# Side-chain swaps in a minibinder against an oxidized purine nucleoside triphosphate hydrolase

Target, the hydrolase from the Patescibacteria group: MTNEIEKVLYKAVLVFLVKDGKVCLPVKKLKIGAGKRNGFGGGVEKDESWKNAAAREMVEEAEIKVWPKDLRKIAYLFCRNQTETGLKFTSEIVVFATTFWLGEPKETKEMGPPEWFQIEQLPQSELMPGDKGWLPETLAEKILRNGKKIPMVEIWYGPRQETITRPIRMIWLKPSEEKS

Starting minibinder, 73 residues: MDKVEKLFKKREELLEEFKAKGIKDYDLFREELRKIAKKEYGFTDKELNELEDDFEQFRSHGGLLSKEERKRR

Folding the sequences together gives this model.
Amino acid sequence: MTNEIEKVLYKAVLVFLVKDGKVCLPVKKLKIGAGKRNGFGGGVEKDESWKNAAAREMVEEAEIKVWPKDLRKIAYLFCRNQTETGLKFTSEIVVFATTFWLGEPKETKEMGPPEWFQIEQLPQSELMPGDKGWLPETLAEKILRNGKKIPMVEIWYGPRQETITRPIRMIWLKPSEEKS
Amino acid sequence: MDKVEKLFKKREELLEEFKAKGIKDYDLFREELRKIAKKEYGFTDKELNELEDDFEQFRSHGGLLSKEERKRR
């Protein structure tokens, strides 16, 4: 297998709401990742910017208004996915955090009621298998310590993202090294 | 180009076609995409069922609505 960049076939955004040192991690109700805690998000549509996709998904998934200018990029994820039948593809996820929004996050069809956790005490056993290795460290560095570096994370998922097949790879990029 | 990449590209093309025609029916879109995938790219139903879970991981139907969603809206 070459180590060349695998083509990204799917692009998505993930948004974490942050307040008073806590992060909102509702339980996902449907589809891959159901039963696990996560932020809000969804696919990026054709000709849609990452930040506009994030803002749109916050209306759809949490019924709150988030402005693109208030979104902080905190991570890049490359999920190397595979299926039971052996198909493989990569999804690219840009992860944002925000401390400012209009409205109250609400339970929706896709996401359970808002639940808030101290960033230094995340419920790690309830996170996606691939998030245990990067999410706590990333939130602590970016939010609590206001660090300038941003991680690029590779996650190798087994079928339906129920397992990881090898340890994640995490590289912290300086601002001048960020991808657009 | 492998068949998964072909399918993802075709999915984007078909979404654009439905948007241009003003068709919001996700179930029709799904049926058309699966038909193309099996006939032209050799996918099995099992493979497509698995990929649909991944396509919809974040509840994105590309702006289309399922039958159930249309009835509730």
């Amino acid at each position: 297998m070459t180590n060349e960049i695998e083509k990204v076939l799917y692009k998505a955004v993930l948004v974490f709401l942050v307040k008073d040192g806590k992060v909102c991690l509702p339980v996902k109700k449907l589809k891959i990742g159901a039963g696990k805690r996560n932020g809000f998000g969804g696919g990026v549509e054709k000709d849609e910017s990452w930040k506009n996709a994030a803002a749109r998904e916050m209306v759809e998934e949490a019924e709150i208004k988030v402005w693109p200018k208030d979104l902080r990029k905190i991570a890049y994820l490359f999920c190397r996915n595979q299926t039971e039948t052996g198909l493989k593809f990569t999804s690219e996820i840009v992860v944002f955090a925000t401390t400012f929004w209009l409205g109250e996050p609400k339970e929706t069809k896709e996401m359970g009621p808002p639940e808030w956790f101290q960033i230094e005490q995340l419920p790690q056993s309830e996170l996606m298998p691939g998030d245990k290795g990067w999410l706590p460290e990333t939130l602590a560095e970016k939010i609590l310590r206001n660090g300038k570096k941003i991680p690029m994370v590779e996650i190798w998922y087994g079928p339906r993202q129920e397992t990881i097949t090898r340890p994640i790879r995490m590289i912290w990029l300086k601002p001048s090294e960020e991808k657009s | 180009m492998d068949k998964v990449e072909k399918l993802f590209k075709k999915r984007e093309e078909l979404l654009e076609e439905f948007k241009a025609k003003g068709i919001k029916d996700y179930d029709l879109f799904r049926e058309e995409l699966r038909k193309i995938a099996k006939k032209e790219y050799g996918f099995t139903d099992k493979e497509l069922n698995e990929l649909e879970d991944d396509f919809e991981q974040f509840r994105s139907h590309g702006g289309l609505l399922s039958k159930e969603e249309r009835k509730r809206r």

The site on the target included a largely nonpolar patch formed by Leu9, Tyr10, Leu87 and Phe89, with the polar loop residues Glu84 and Thr85 beside it. It extended over Ala12, Gly42 and Ile32 to charged residues such as Lys31, Glu61, Lys109 and Arg160. The binder met this surface mainly through helix 1, helix 3 and the loop after helix 3.

All structures and effects on binding described here came from calculation, and none from experiment. Each trial made one swap in the template, meaning the best design up to that point, and was compared with it.

## Trial 1: Glu47Leu

Glu47Leu was predicted to diminish binding sharply. In helix 3 of the binder, Glu47 had rested against the target's Thr85 and Leu87, and with leucine there the binder could not be placed reliably. Leucine might seem a natural partner for Leu87, but a position that also borders a polar loop may need a side chain comfortable in water.

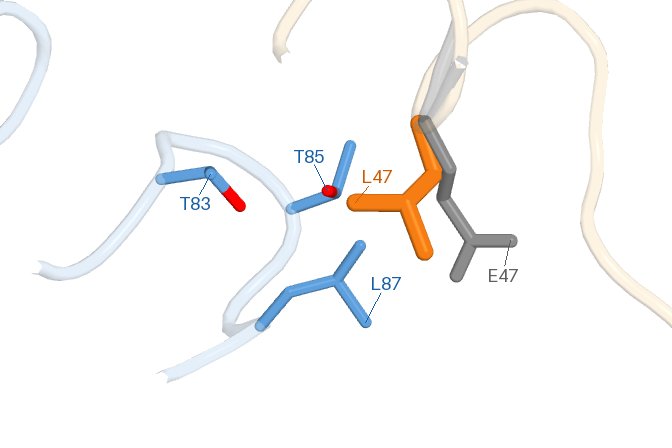
Glu47Leu beside target Thr83, Thr85 and Leu87, with the old side chain in gray, the new one in orange and target residues in blue. Each close-up shows one of several predicted models, with close polar atoms joined by dashes; the text counts only contacts that most of the models share.

## Trial 2: Asp54Phe

With Asp54Phe, predicted affinity was higher, and the variant became the template. Asp54, in helix 3, had lain against the target's Ile32 and Phe89. The new ring kept the contact with Phe89 and touched target Asn81 in place of Ile32. Burying a carboxylate against nonpolar groups is costly, so the gain probably came from giving Phe89 an uncharged, aromatic partner.

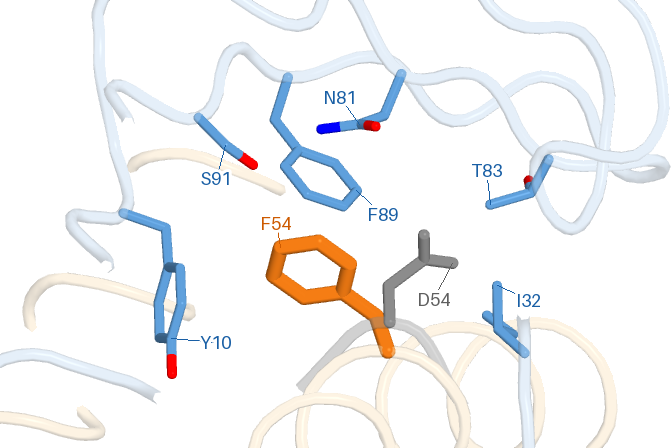
Asp54Phe among target Tyr10, Ile32, Asn81 and Phe89.

## Trial 3: Ser60Gly

The calculation disfavored Ser60Gly. In the template, this binder loop serine touched target Tyr10 and hydrogen-bonded to it, whereas glycine made no lasting contact. Binder Glu56 also lost its salt bridge to target Lys31, and binder Gln57 traded a hydrogen bond with target Gln161 for one with Lys28. The missing hydroxyl and a more flexible backbone may both have contributed.

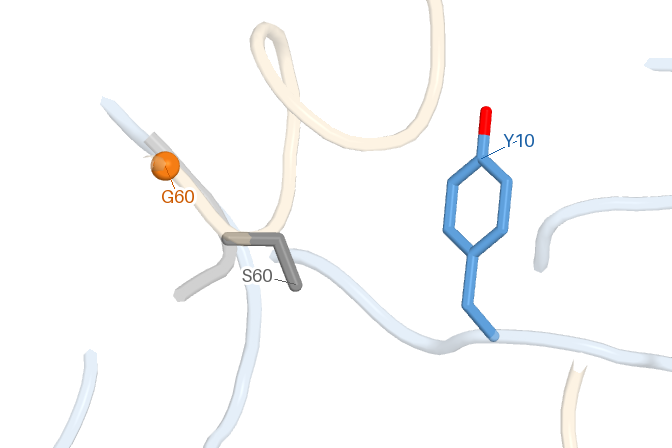
Ser60Gly next to target Tyr10.

## Trial 4: Glu50Thr

Glu50Thr was predicted to destabilize the complex severely. From helix 3, Glu50 had hydrogen-bonded to the target's Thr83 and Thr85 and to the backbone of Glu84 and Thr85. The threonine variant had no dependable binding position. A carboxylate can accept hydrogen bonds from hydroxyls and backbone amides at once, a network that the shorter, neutral threonine probably could not reproduce.

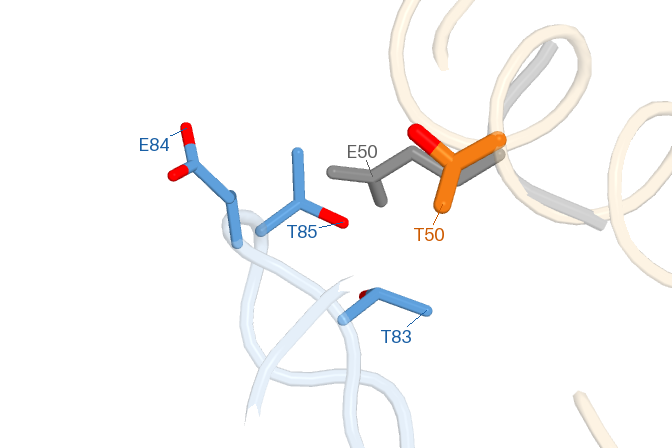
Glu50Thr with target Thr83, Glu84 and Thr85.

## Trial 5: Leu51Arg

The Leu51Arg variant was predicted to bind far more weakly. Leu51, also in helix 3, had nestled against the target's Leu87 and Phe89, and the swap left the arrangement of the complex uncertain. Arginine likely forced a long, charged side chain into a hydrophobic contact that could not compensate for the loss of water around it.

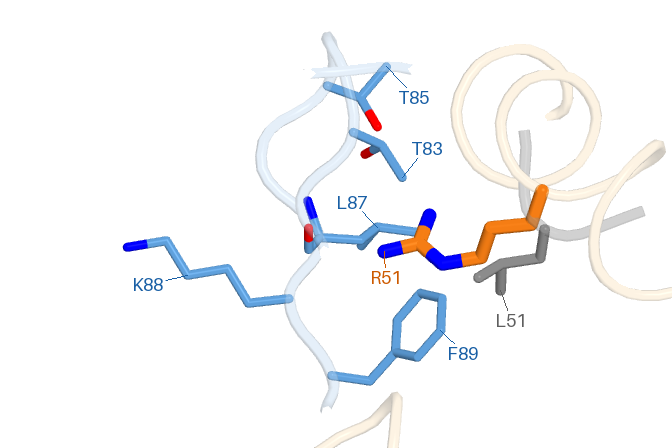
Leu51Arg near target Thr85, Leu87, Lys88 and Phe89.

## Trial 6: Arg72Lys

Arg72Lys left predicted affinity essentially unchanged and was not kept. Arg72, in helix 4, had sat near the like charge of target Lys109, while the lysine made no persistent contact. Elsewhere, binder Arg59 lost its salt bridge to target Glu61. Relief of repulsion may have offset that loss, or both effects may have been minor.

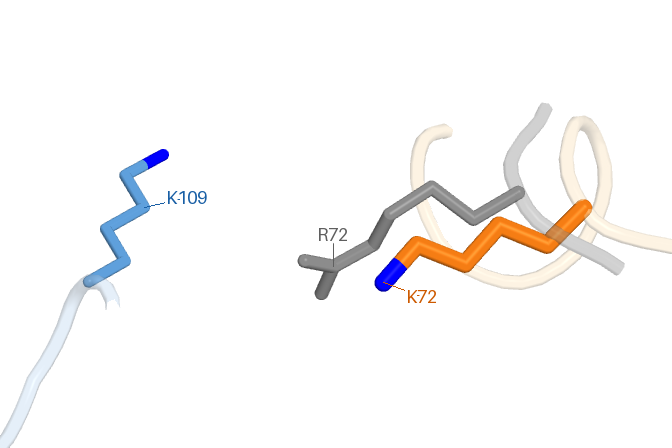
Arg72Lys and target Lys109.

## Trial 7: Asp53Gly

Predicted affinity was much lower with Asp53Gly. The binder's Asp53 had formed a salt bridge with target Arg160 and leaned on target Ile32, and no trustworthy model of the complex emerged without it. Glycine removes the side chain and also tends to loosen helices, so lost contacts could not be separated from possible harm to helix 3.

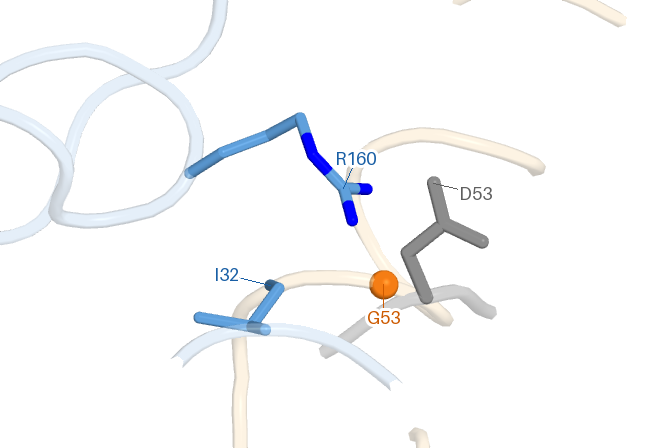
Asp53Gly alongside target Ile32 and Arg160.

## Trial 8: Glu68Asp

The calculation neither favored nor disfavored Glu68Asp, so the template kept its glutamate. Glu68, in helix 4, had only grazed target Lys109, and the shorter aspartate had no consistent partner. There was apparently little interaction to lose.

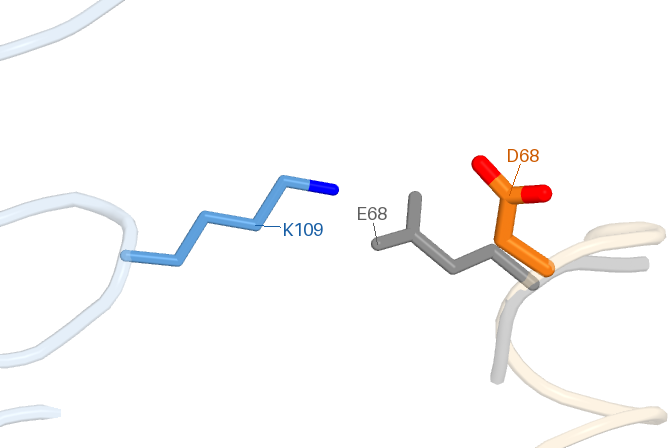
Glu68Asp near target Lys109.

## Trial 9: Glu50Arg

Glu50Arg was strongly disfavored by the calculation. Glutamate had gripped the target from Thr83 to Thr85, but the arginine variant found no convincing position. Arginine's side chain donates hydrogen bonds where glutamate's accepts them, and any attraction to target Glu84 evidently did not make up the difference.

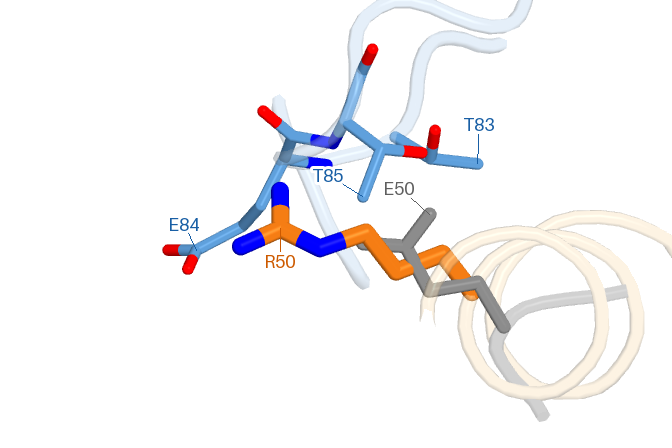
Glu50Arg beside target Thr83, Glu84 and Thr85.

## Trial 10: Glu50Tyr

Glu50Tyr was predicted to diminish binding greatly. The modelled complex was too uncertain to show whether anything replaced glutamate's hydrogen bonds to target Thr83, Glu84 and Thr85. Tyrosine can form such bonds, but a lone hydroxyl on a bulky ring is probably a poor substitute for a carboxylate.

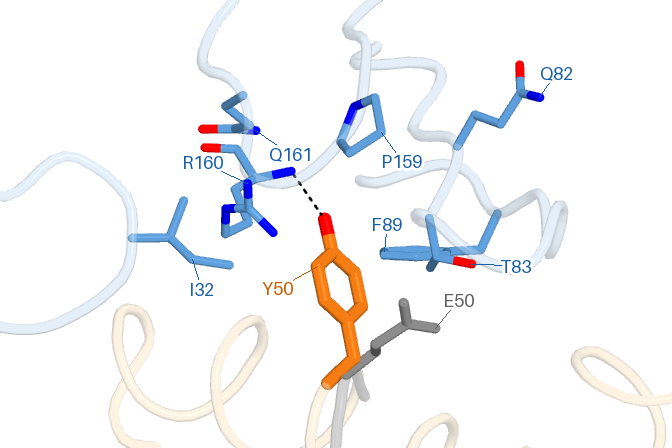
Glu50Tyr shown with target Ile32, Thr83, Phe89, Arg160 and Gln161.

## Trial 11: Glu50Lys

With Glu50Lys, the binder was predicted to bind much more weakly. It had no well-defined placement, and lysine's ammonium group cannot accept the hydrogen bonds offered around target Thr83 and Thr85. Small, aromatic and positive replacements had all fared similarly, which suggested that losing the glutamate mattered more than what took its place.

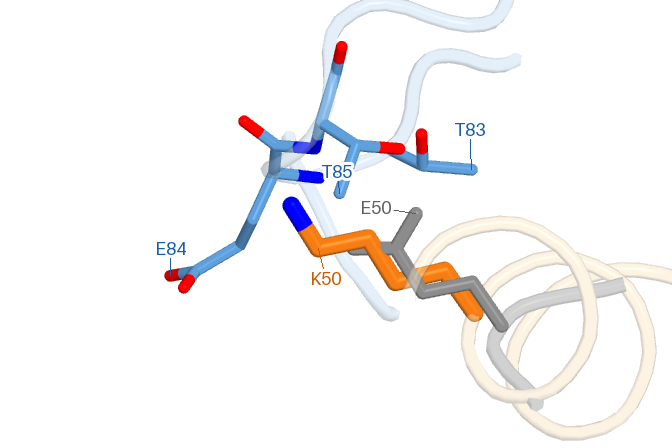
Glu50Lys next to target Thr83, Glu84 and Thr85.

## Trial 12: Phe58Ile

Phe58Ile gave a far lower predicted affinity. From the loop after helix 3, Phe58 had lain against the target's Tyr10, Ala12 and Gly42, whereas the isoleucine variant could not be positioned with any certainty. Hydrophobicity alone seemed insufficient, perhaps because a flat ring fits over small target residues in a way that a branched chain cannot.

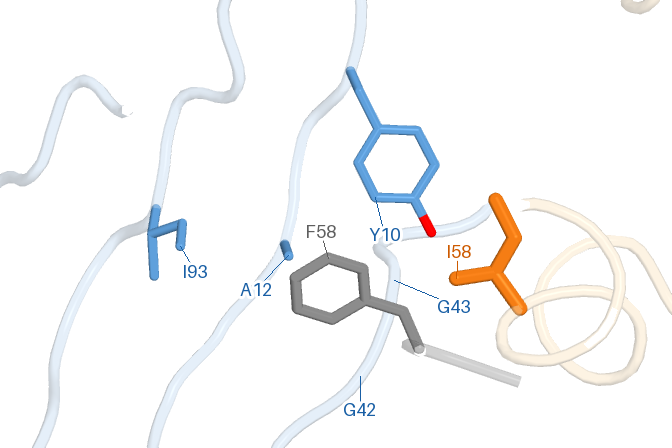
Phe58Ile among target Tyr10, Ala12, Gly42, Gly43 and Ile93.

## Trial 13: Phe58Ala

Phe58Ala was predicted to destabilize the complex greatly. The binder adopted a different pose, with Ala58 touching target Thr90 instead of Tyr10, Ala12 and Gly42. Together with the isoleucine result, this suggested that the ring helped hold the whole binder in register.

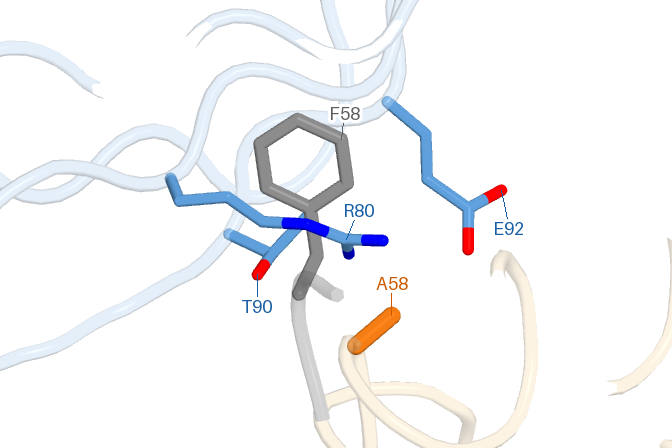
Phe58Ala with target Arg80, Thr90 and Glu92.

## Trial 14: Glu47Leu

Glu47Leu, now made in the template carrying Phe54, was again heavily disfavored by the calculation. Glutamate's contacts with target Thr85 and Leu87 once more gave way to an unreliable model. Those contacts alone did not explain so large a penalty.

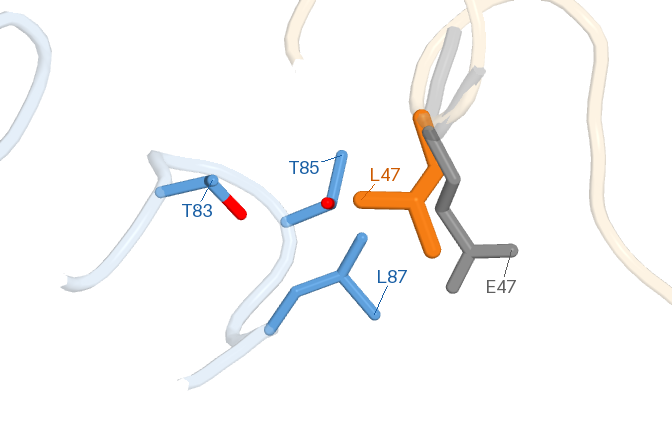
Glu47Leu near target Thr83, Thr85 and Leu87.

## Trial 15: Gln57Met

Gln57Met was predicted to boost binding and joined Asp54Phe in the template. At the end of helix 3, methionine preserved the backbone hydrogen bond to target Lys28 and the contact with Ile32. It lay against target Gln161, to which glutamine had hydrogen-bonded. A flexible, nonpolar chain of similar length probably suited Ile32 well enough to outweigh the lost bond.

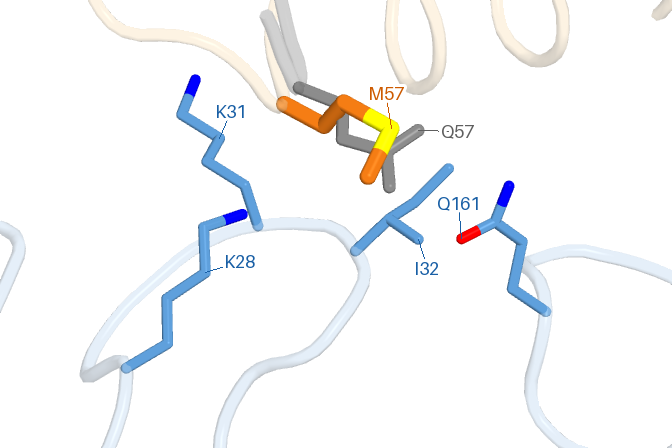
Gln57Met among target Lys28, Lys31, Ile32 and Gln161.

## Trial 16: Ser60Gly

In the template carrying Phe54 and Met57, Ser60Gly lowered predicted affinity and was dropped. Here the serine had hydrogen-bonded to target Glu57, and glycine again held no stable contact. Binder Glu56 lost its salt bridge to target Lys31, while binder Phe54 shifted from target Tyr10 to Ile32 and Gln161. The salt bridge disappeared in both Ser60Gly trials, suggesting that serine also steadied the neighboring end of helix 3.

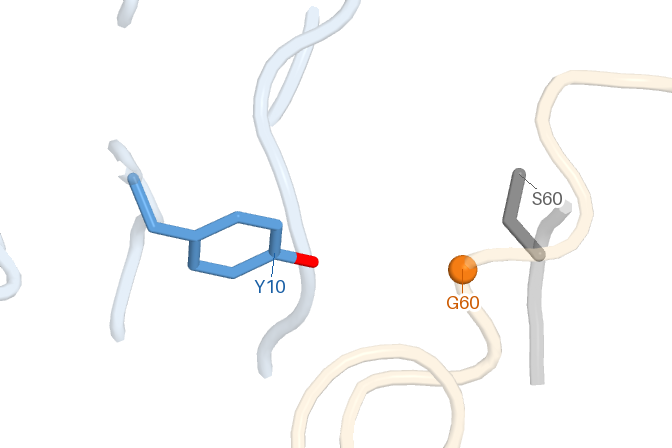
Ser60Gly beside target Tyr10.

## The design with Asp54Phe + Gln57Met

Best design overall: MDKVEKLFKKREELLEEFKAKGIKDYDLFREELRKIAKKEYGFTDKELNELEDFFEMFRSHGGLLSKEERKRR

This design carried Asp54Phe + Gln57Met and was predicted to bind far more tightly than the starting binder, with a confidently modelled interface. In that model, binder Phe54 rested on the target's Tyr10 and Phe89.

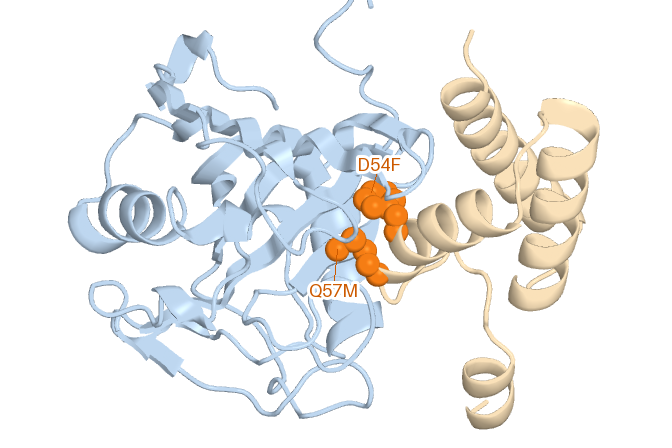
The whole complex, with the target in pale blue, the binder in pale orange and the side chains from Asp54Phe + Gln57Met as orange spheres.

## What this target wants from a binder

The predictions favored a nonpolar center on the binder: leucine at 51 against target Leu87 and Phe89, an aromatic ring at 54 against Phe89, methionine at 57 beside Ile32, and phenylalanine at 58 over Tyr10, Ala12 and Gly42. Binder Val4 and Phe8 also covered the nonpolar patch, but were never varied.

Around that center, they favored specific polar residues on the binder: Glu50 to accept hydrogen bonds from target Thr83 to Thr85, Asp53 to pair with target Arg160, and Ser60 to offer a hydroxyl. Glutamate was also preferred to leucine at 47, for less clear reasons. Conservative swaps at 68 and 72 made little predicted difference.

The calculations argued against replacing the binder's Glu50, putting a positive charge at 51, trading the ring at 58 for a smaller aliphatic group, or introducing glycine at 53 or 60.